The site on this target, a STAS domain-containing protein from Rhodococcus, poses a mixed chemical problem. Nonpolar helical surface lies beside a loop and is bordered by charges of both signs, so a helical minibinder must cover hydrophobic side chains while accommodating acids and bases. All structures here are computed rather than measured, as is every judgement that a substitution strengthens or weakens binding.

Target sequence: MKTVLGARPTRRAPAEKPALFSWAVEPEHGRLSVDSAPAADGILVVRISGDIDVTTLPSFGSHLEEAIDERLPFVLDLTDVQFFCASALPVLEIMSARAHRLAVPWAVTGNNALRRPLTAMNMAAAIPFCTDLEDAFRLVAGGMRQGGRSA

Starting binder: SEEERRRKDEAIAQLEELYDRSWPRIEKLSLARQEAVRARIREAAFRTAAQGADGVDEDIREIREMIR

In silico complex, binder last:
């Protein structure tokens, strides 16, 4: 085993607080295709394509965290996701708790790849899941009204 | 149940708040120890999400010891 002593990586990067769920380790992970665009009424649509599995899980978590931290109402559109591993469900629950804490209205739309794991793990009440995009927009819009006035 | 969900959400929020409030102390640790603290908090959050809020007080105690 070679030891690389010539590299001096001991100097740490600038001191901004790293996100708790950013995968700060530089792992070899697969990629997801992610597109974020504004839609009606100030609601963002964050569309993800690709398989959500153990190799893409860090990318999924990072993008969802970023969307919530923008503090804008949004729909997470997973209708093009063909595979959603059960190991990704805790990420949704953790981020749902954060969205609730930050008063960010959101919903997720998808297909059987997400609905089946949600049902099997009894998580349907914890995740604002909708079967189509129009229902997701209605749910998010309803959450904006419940939030009342902006501060 | 809805009560179990609320306890999970509260526990996860406690873990996130712990990280945010402790950052001034965490920032002073070596980079390796900073990552160890983040990893332990993430582990507690994932366990809580998957298994419930029982045990989160012990998780928090362990994390605080890592920051001391």
């Amino acid at each position: 085993m070679k030891t690389v002593l010539g590299a001096r990586p001991t100097r740490r990067a600038p001191a901004e607080k790293p996100a708790l769920f950013s995968w700060a380790v530089e792992p070899e992970h697969g990629r997801l295709s992610v597109d974020s665009a504004p839609a009606a009424d100030g609601i963002l649509v964050v569309r993800i394509s690709g398989d959500i599995d153990v190799t893409t899980l860090p990318s999924f978590g990072s993008h969802l965290e970023e969307a919530i931290d923008e503090r804008l109402p949004f729909v997470l559109d997973l209708t093009d996701v063909q595979f959603f591993c059960a190991s990704a469900l805790p990420v949704l629950e953790i981020m749902s708790a954060r969205a609730h804490r930050l008063a960010v209205p959101w919903a997720v739309t998808g297909n059987n790849a997400l609905r089946r794991p949600l049902t099997a793990m009894n998580m349907a009440a914890a995740i604002p899941f909708c079967t189509d995009l129009e229902d997701a927009f209605r749910l998010v819009a309803g959450g904006m009204r419940q939030g009342g006035r902006s501060a | 149940s809805e009560e179990e969900r609320r306890r999970k959400d509260e526990a996860i929020a406690q873990l996130e708040e712990l990280y945010d409030r402790s950052w001034p102390r965490i920032e002073k640790l070596s980079l390796a120890r900073q990552e160890a603290v983040r990893a332990r908090i993430r582990e507690a959050a994932f366990r809580t999400a998957a298994q419930g809020a029982d045990g989160v007080d012990e998780d928090i105690r362990e994390i605080r010891e890592m920051i001391r």

In the starting model, binder helix 1 forms salt bridges with target Lys17, Glu93, Arg98 and Arg101, while helix 2 lies against target Leu20, Phe21, Trp23, Pro90 and Ile94. Each design is compared with the baseline, the best binder so far, which is initially the starting sequence.

## Design 1: positions 46 and 49

p.Phe46Ile/p.Ala49Leu is predicted to be detrimental to binding. In baseline helix 2, Phe46 contacts target Trp23, Pro90, Val91 and Ile94, and Ala49 meets target Pro90 and Ile94. The variant cannot be placed reliably, and the effects of removing a ring and enlarging its neighbour cannot be separated.

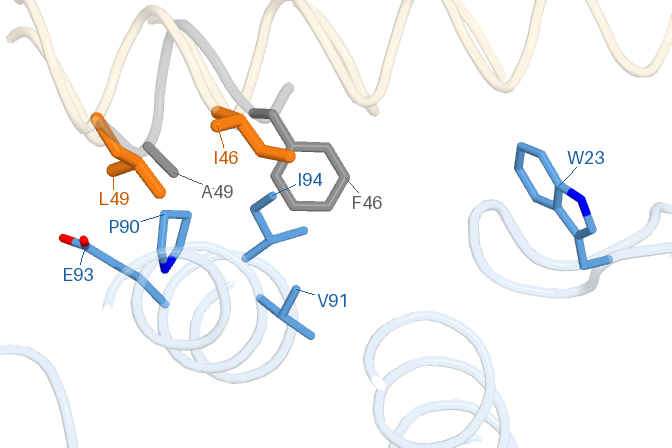
Binder p.Phe46Ile/p.Ala49Leu near target Trp23, Pro90, Val91 and Ile94, with old side chains gray, new ones orange and target residues blue. The close-ups each come from a single predicted structure, whose polar contacts are dashed; only those that persist from model to model count as bonds in the text.

## Design 2: position 38

In the p.Arg38Tyr variant, the modelled association is much weaker. Binder Arg38, in helix 2, rests against target Pro18 and Leu20. A rigid ring may fit there less readily than a flexible chain, although no dependable pose is available to show this.

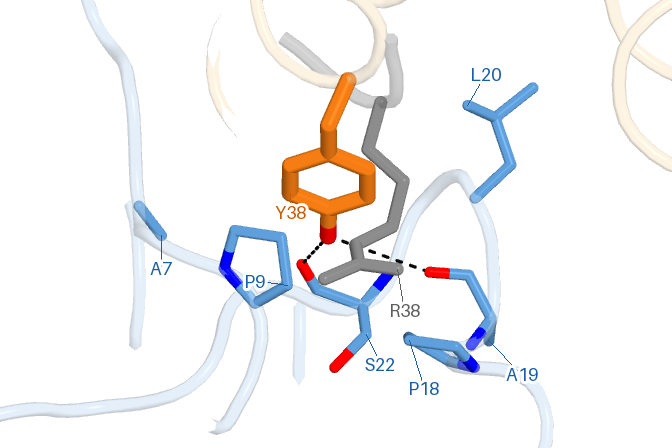
Binder p.Arg38Tyr near target Pro18, Ala19 and Leu20.

## Design 3: position 31

Under p.Leu31Phe, predicted affinity falls. Binder Leu31, in helix 2, has no persistent target contact, and the variant's placement is uncertain, so contacts do not explain the loss.

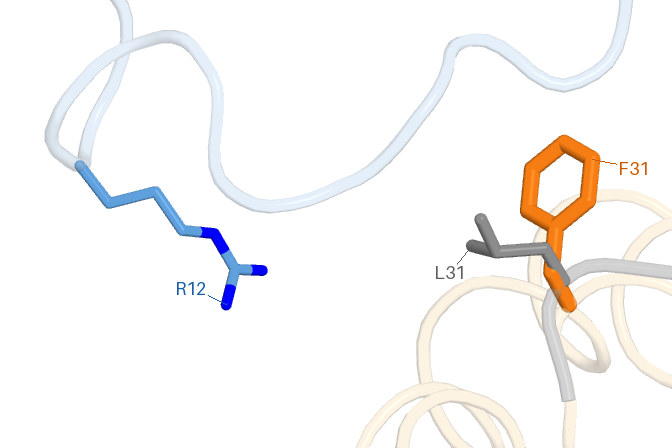
Binder p.Leu31Phe with target Arg12.

## Design 4: positions 13 and 45

p.Ala13Gly/p.Ala45Leu merits attention because it improves predicted binding. Binder position 13, in helix 1, only grazes target Arg101 before and after. In helix 2, Ala45 touches target Phe21, whereas Leu45 reaches target Ile94. Binder Lys8 adds packing against target Glu93, and binder Phe46 loses target Trp23 and Ile94. Leucine plausibly fills nonpolar space better, but neither substitution is tested alone. Both enter the baseline.

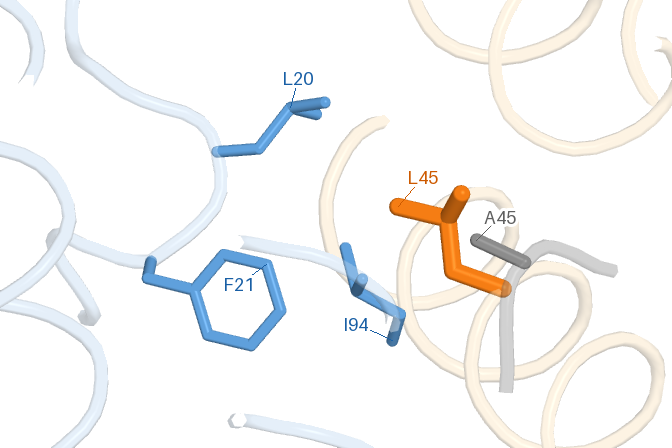
Binder p.Ala45Leu near target Leu20, Phe21 and Ile94.

## Design 5: position 38

p.Arg38Met is likely to be unfavorable for binding. Methionine keeps target Leu20 but exchanges target Pro18 for Trp23, which binder Arg42 ceases to touch. The uncharged chain appears to redistribute packing rather than add to it.

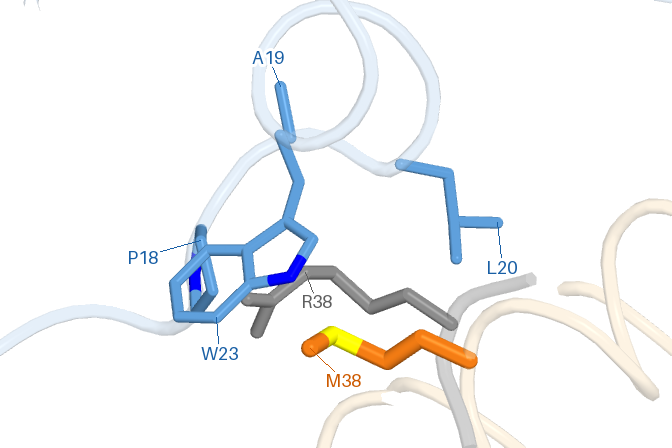
Binder p.Arg38Met near target Pro18, Leu20 and Trp23.

## Design 6: position 38

In the p.Arg38Leu variant, computed binding is weaker than in the baseline. Leucine meets target Trp23 but gives up target Pro18 and Leu20, suggesting that greater hydrophobicity is not enough here.

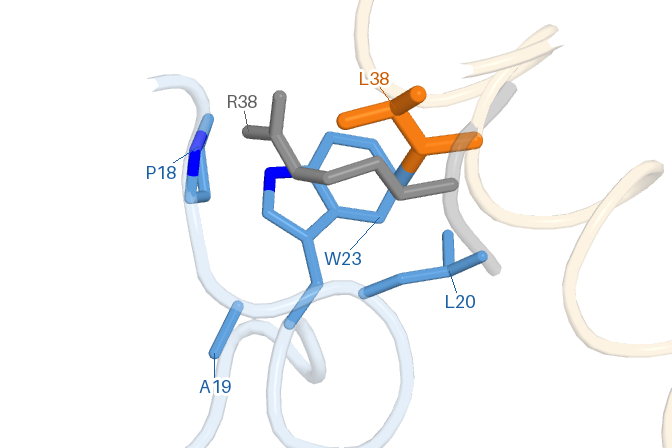
Binder p.Arg38Leu beside target Pro18, Leu20 and Trp23.

## Design 7: position 5

Under p.Arg5Val, expected affinity declines. Binder Arg5, early in helix 1, brushes target Ala125 and Ala126, while valine makes no lasting contact. So marginal a contact explains little, and valine's lower helix propensity may contribute.

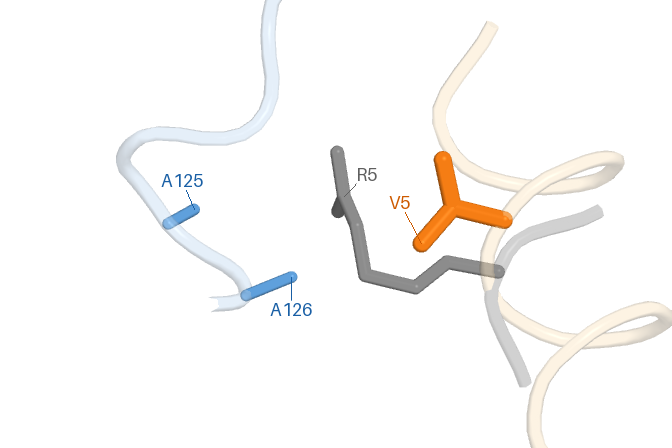
Binder p.Arg5Val near target Ala125 and Ala126.

## Design 8: positions 5 and 41

p.Arg5Asn/p.Ile41Asn is notable for greatly impairing predicted binding. Binder Arg5 is peripheral, but Ile41, in helix 2, lies against target Leu20. A polar amide is a poor partner for leucine, and asparagine disfavors helices. With two substitutions and no reliable pose, the cause remains unassigned.

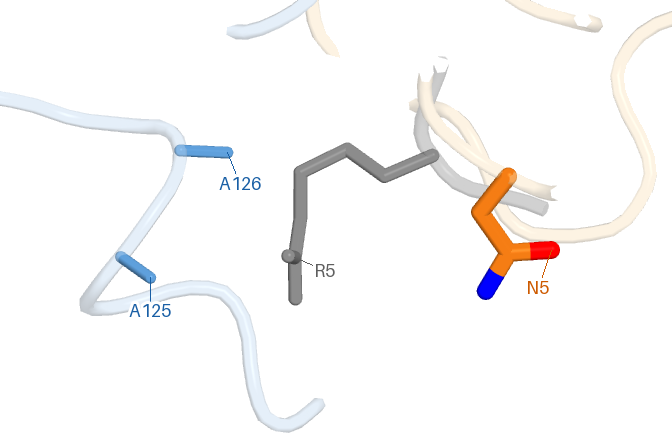
Binder p.Arg5Asn near target Ala125 and Ala126, with the variant superposed on the earlier design's pose.

## Design 9: position 13

p.Gly13Asp is expected to be detrimental to binding. Where glycine scarcely reaches target Arg101, aspartate packs against it and forms a salt bridge. The contacts do not account for the outcome, though the cost of desolvating a charge can offset an ion pair.

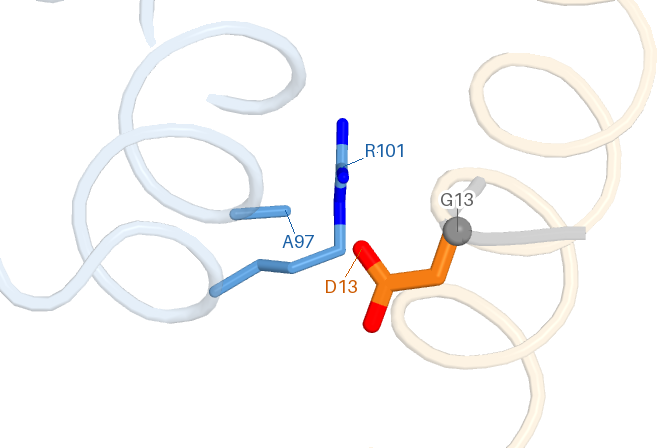
Binder p.Gly13Asp near target Ala97 and Arg101.

## Design 10: position 38

In the p.Arg38Tyr variant, now built on the Gly13/Leu45 baseline, modelled binding is weaker. Tyrosine leaves target Pro18 and Leu20 for Trp23, which binder Leu31 and Glu35 also reach. Binder Arg42, however, loses its packing on target Leu20 and Trp23, so the ring may gain contacts at a neighbour's expense.

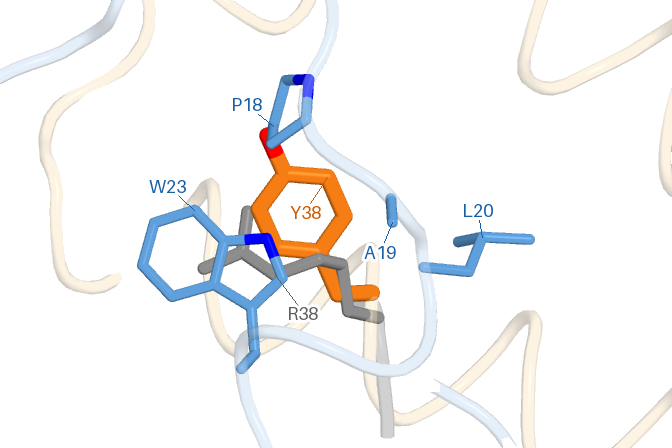
Binder p.Arg38Tyr beside target Pro18, Leu20 and Trp23.

## Design 11: position 46

Under p.Phe46Ile, predicted affinity rises. Baseline Phe46 contacts target Phe21, Leu57, Pro90 and Val91, whereas isoleucine touches only Pro90. Binder Ala49 gains target Glu93, and binder Arg38 loses target Leu20. The smaller side chain may let helix 2 seat more comfortably. Design 1 also contains Ile46, but with Leu49 and on a different baseline. Ile46 is carried forward.

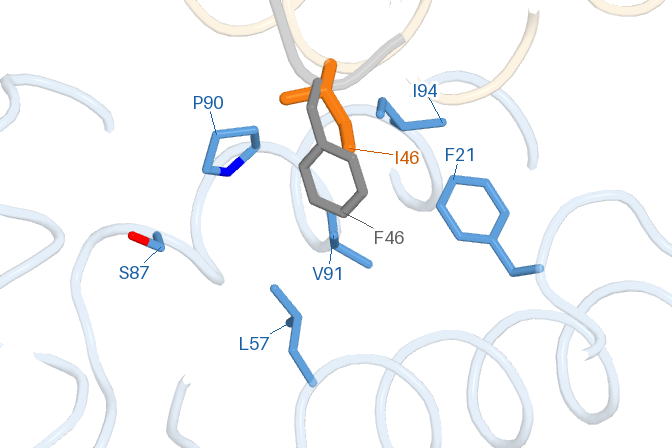
Binder p.Phe46Ile near target Phe21, Leu57, Pro90 and Val91.

## Design 12: position 45

p.Leu45Ile is of interest because it sharply reduces predicted binding. Binder Leu45 now spans target Phe21 and Ile94, while its isomer yields no trustworthy pose. Shape probably matters, since isoleucine branches closer to the backbone and has less reach.

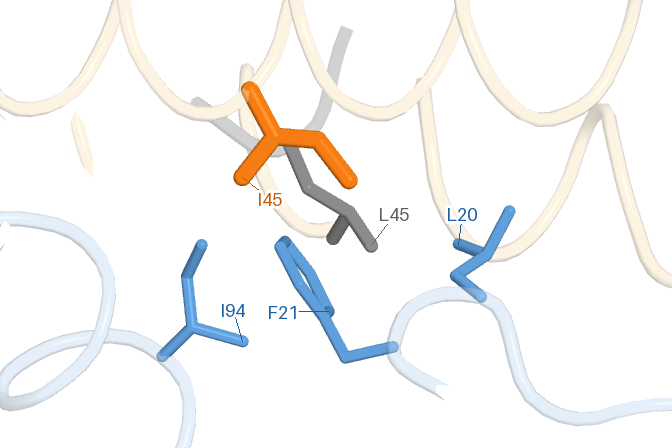
Binder p.Leu45Ile near target Leu20, Phe21 and Ile94.

## Design 13: positions 8 and 49

p.Lys8Arg/p.Ala49Gly is likely to be strongly detrimental to binding. Binder Lys8, in helix 1, packs and forms a salt bridge with target Glu93, and Ala49 meets target Pro90, Glu93 and Ile94. Arginine keeps the charge but alters its geometry, while glycine removes a methyl group and can loosen a helix. Either could be responsible, and the pose is unresolved.

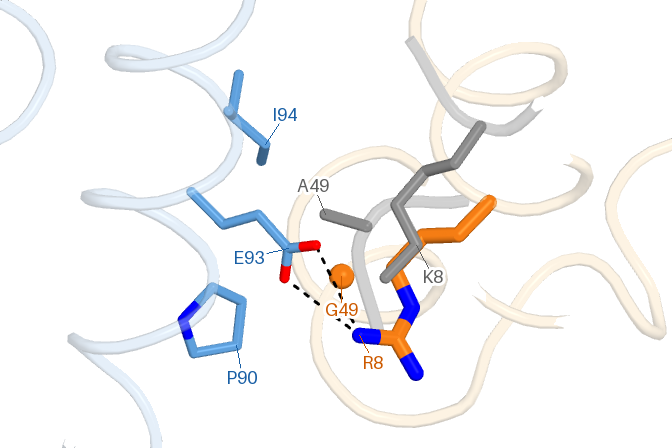
Binder p.Lys8Arg/p.Ala49Gly near target Pro90, Glu93 and Ile94.

## Design 14: position 19

In the p.Tyr19Phe variant, the computed interaction is weaker. In helix 1, both rings lie on target Lys17 and Leu20, but only tyrosine hydrogen-bonds to the backbone of target Pro18. Binder Arg38 gains target Leu20 and a hydrogen bond to the target Ala19 backbone, while binder Asp9 nears the like-charged target Glu93 and binder Ala49 leaves it. The missing hydroxyl is the simplest explanation.

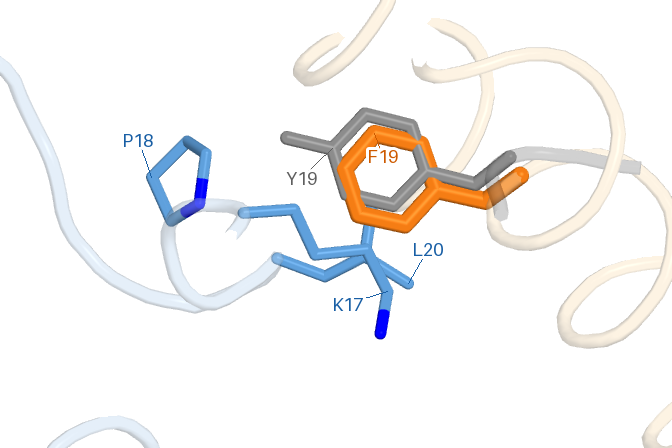
Binder p.Tyr19Phe near target Lys17, Pro18 and Leu20.

## Design 15: position 35

Under p.Glu35Lys, predicted affinity drops steeply. Neither side chain at this helix 2 position makes sustained target contact. The shifts of binder Asp9 and Ala49 around target Glu93 recur, and binder Arg38 regains target Leu20, but these do not explain so large a loss. Charge reversal might disturb the binder's own electrostatics.

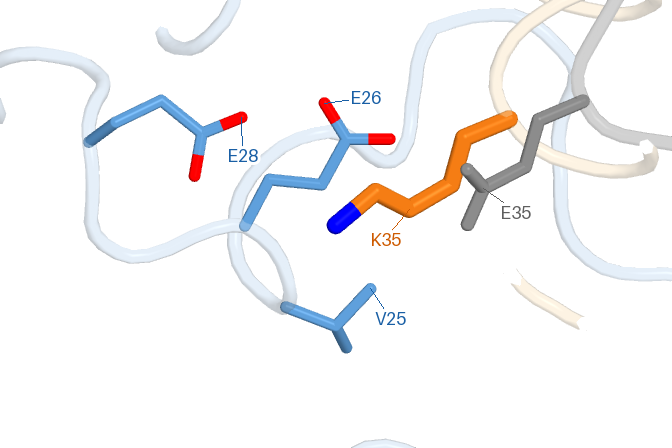
Binder p.Glu35Lys with target Val25, Glu26 and Glu28.

## Design 16: position 19

p.Tyr19Glu warrants attention because it impairs modelled binding. Glutamate forms a salt bridge with target Lys17 but surrenders the ring packing and the hydrogen bond to target Pro18. Binder Glu16 gains packing on target Arg101, binder Arg38 approaches the like-charged target Lys17, and the shifts around target Glu93 reappear. The ion pair seems unable to replace tyrosine's interactions.

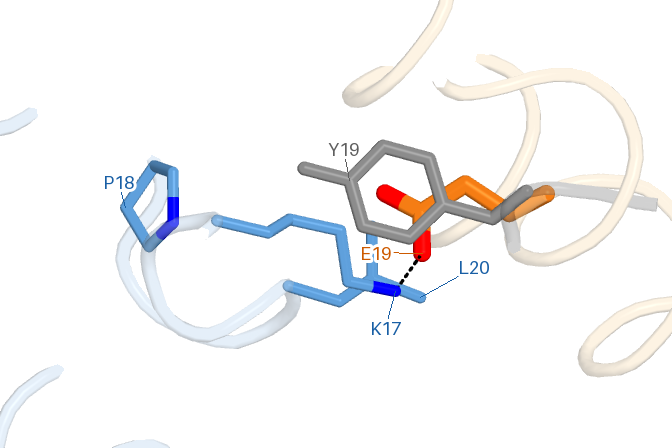
Binder p.Tyr19Glu beside target Lys17, Pro18 and Leu20.

## Design 17: position 38

p.Arg38Gln is predicted to be highly unfavorable for binding. Arginine packs against target Pro18, whereas glutamine only skims Pro18 and Leu20. Binder Leu45 loses target Phe21, binder Glu16 gains target Arg101, and the shifts around target Glu93 recur. Glutamine may occupy space without packing usefully.

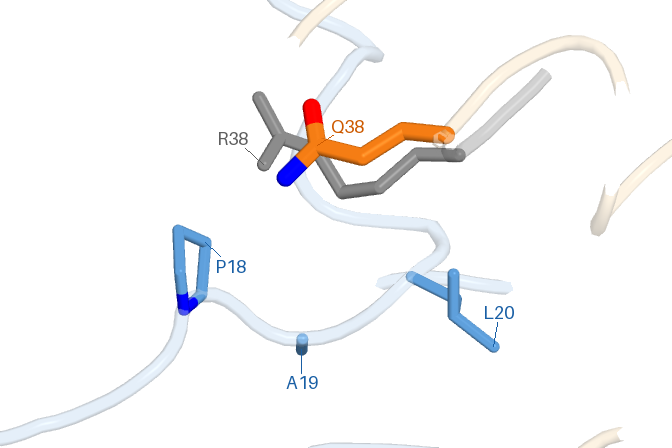
Binder p.Arg38Gln near target Pro18, Ala19 and Leu20.

## Design 18: position 38

In the p.Arg38Ala variant, predicted binding is stronger than in the baseline. Alanine exchanges target Pro18 for target Trp23. That indole also gains a hydrogen bond with binder Tyr19 and packing from binder Trp23 and Leu31. Binder Arg42, Leu45 and Ala49 lose target Trp23, Phe21 and Glu93, respectively. Methionine, leucine and tyrosine also reach target Trp23 on an earlier baseline without benefit, so alanine's advantage probably lies in leaving room for several binder residues to surround the ring. Ala38 is retained.

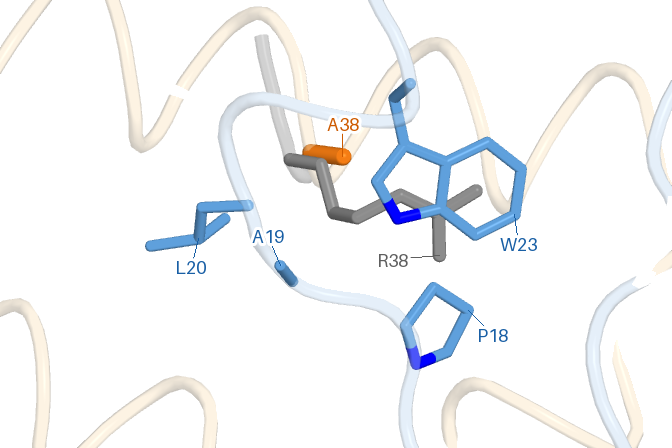
Binder p.Arg38Ala near target Pro18, Leu20 and Trp23.

## Final design and site preferences

The best design overall is p.Ala13Gly/p.Arg38Ala/p.Ala45Leu/p.Phe46Ile. It has a confidently modelled interface and is predicted to bind far better than the starting binder.

Final binder: SEEERRRKDEAIGQLEELYDRSWPRIEKLSLARQEAVAARIREALIRTAAQGADGVDEDIREIREMIR

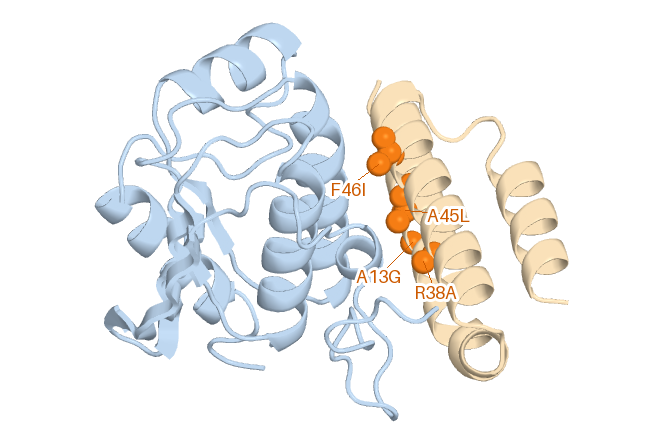
The final complex, with the target pale blue, the binder pale orange and side chains that differ from the start shown as orange spheres.

On binder helix 1, the predictions favor tyrosine at position 19, whose ring and hydroxyl both engage the target. The final model also retains Lys8 opposite target Glu93, Glu16 opposite target Arg98 and Arg101, and Asp20 opposite target Lys17. Binder Ile12 covers target Ile94 and Ala97, and binder Trp23 meets target Lys17, Pro18 and Trp23. None of these five positions is varied alone.

On helix 2, the predictions favor alanine at 38, where it joins binder Leu31, Gln34 and Glu35 around target Trp23. They prefer leucine at 45, against target Ile94, and isoleucine over phenylalanine at 46. Binder Ile41 and Arg42 hold target Leu20, the arginine also hydrogen-bonding to its backbone, and Ala49 fits against target Pro90 and Ile94. Support for keeping Ile41 and Ala49 comes from paired substitutions only.

The predictions disfavor the larger replacements tried at binder position 38, isoleucine at 45, phenylalanine at 31, lysine at 35, valine at 5 and loss of the Tyr19 hydroxyl. New salt bridges from positions 13 and 19 bring no computed benefit. Overall, the models suggest that this site rewards well-fitted side chains more than added bulk or charge.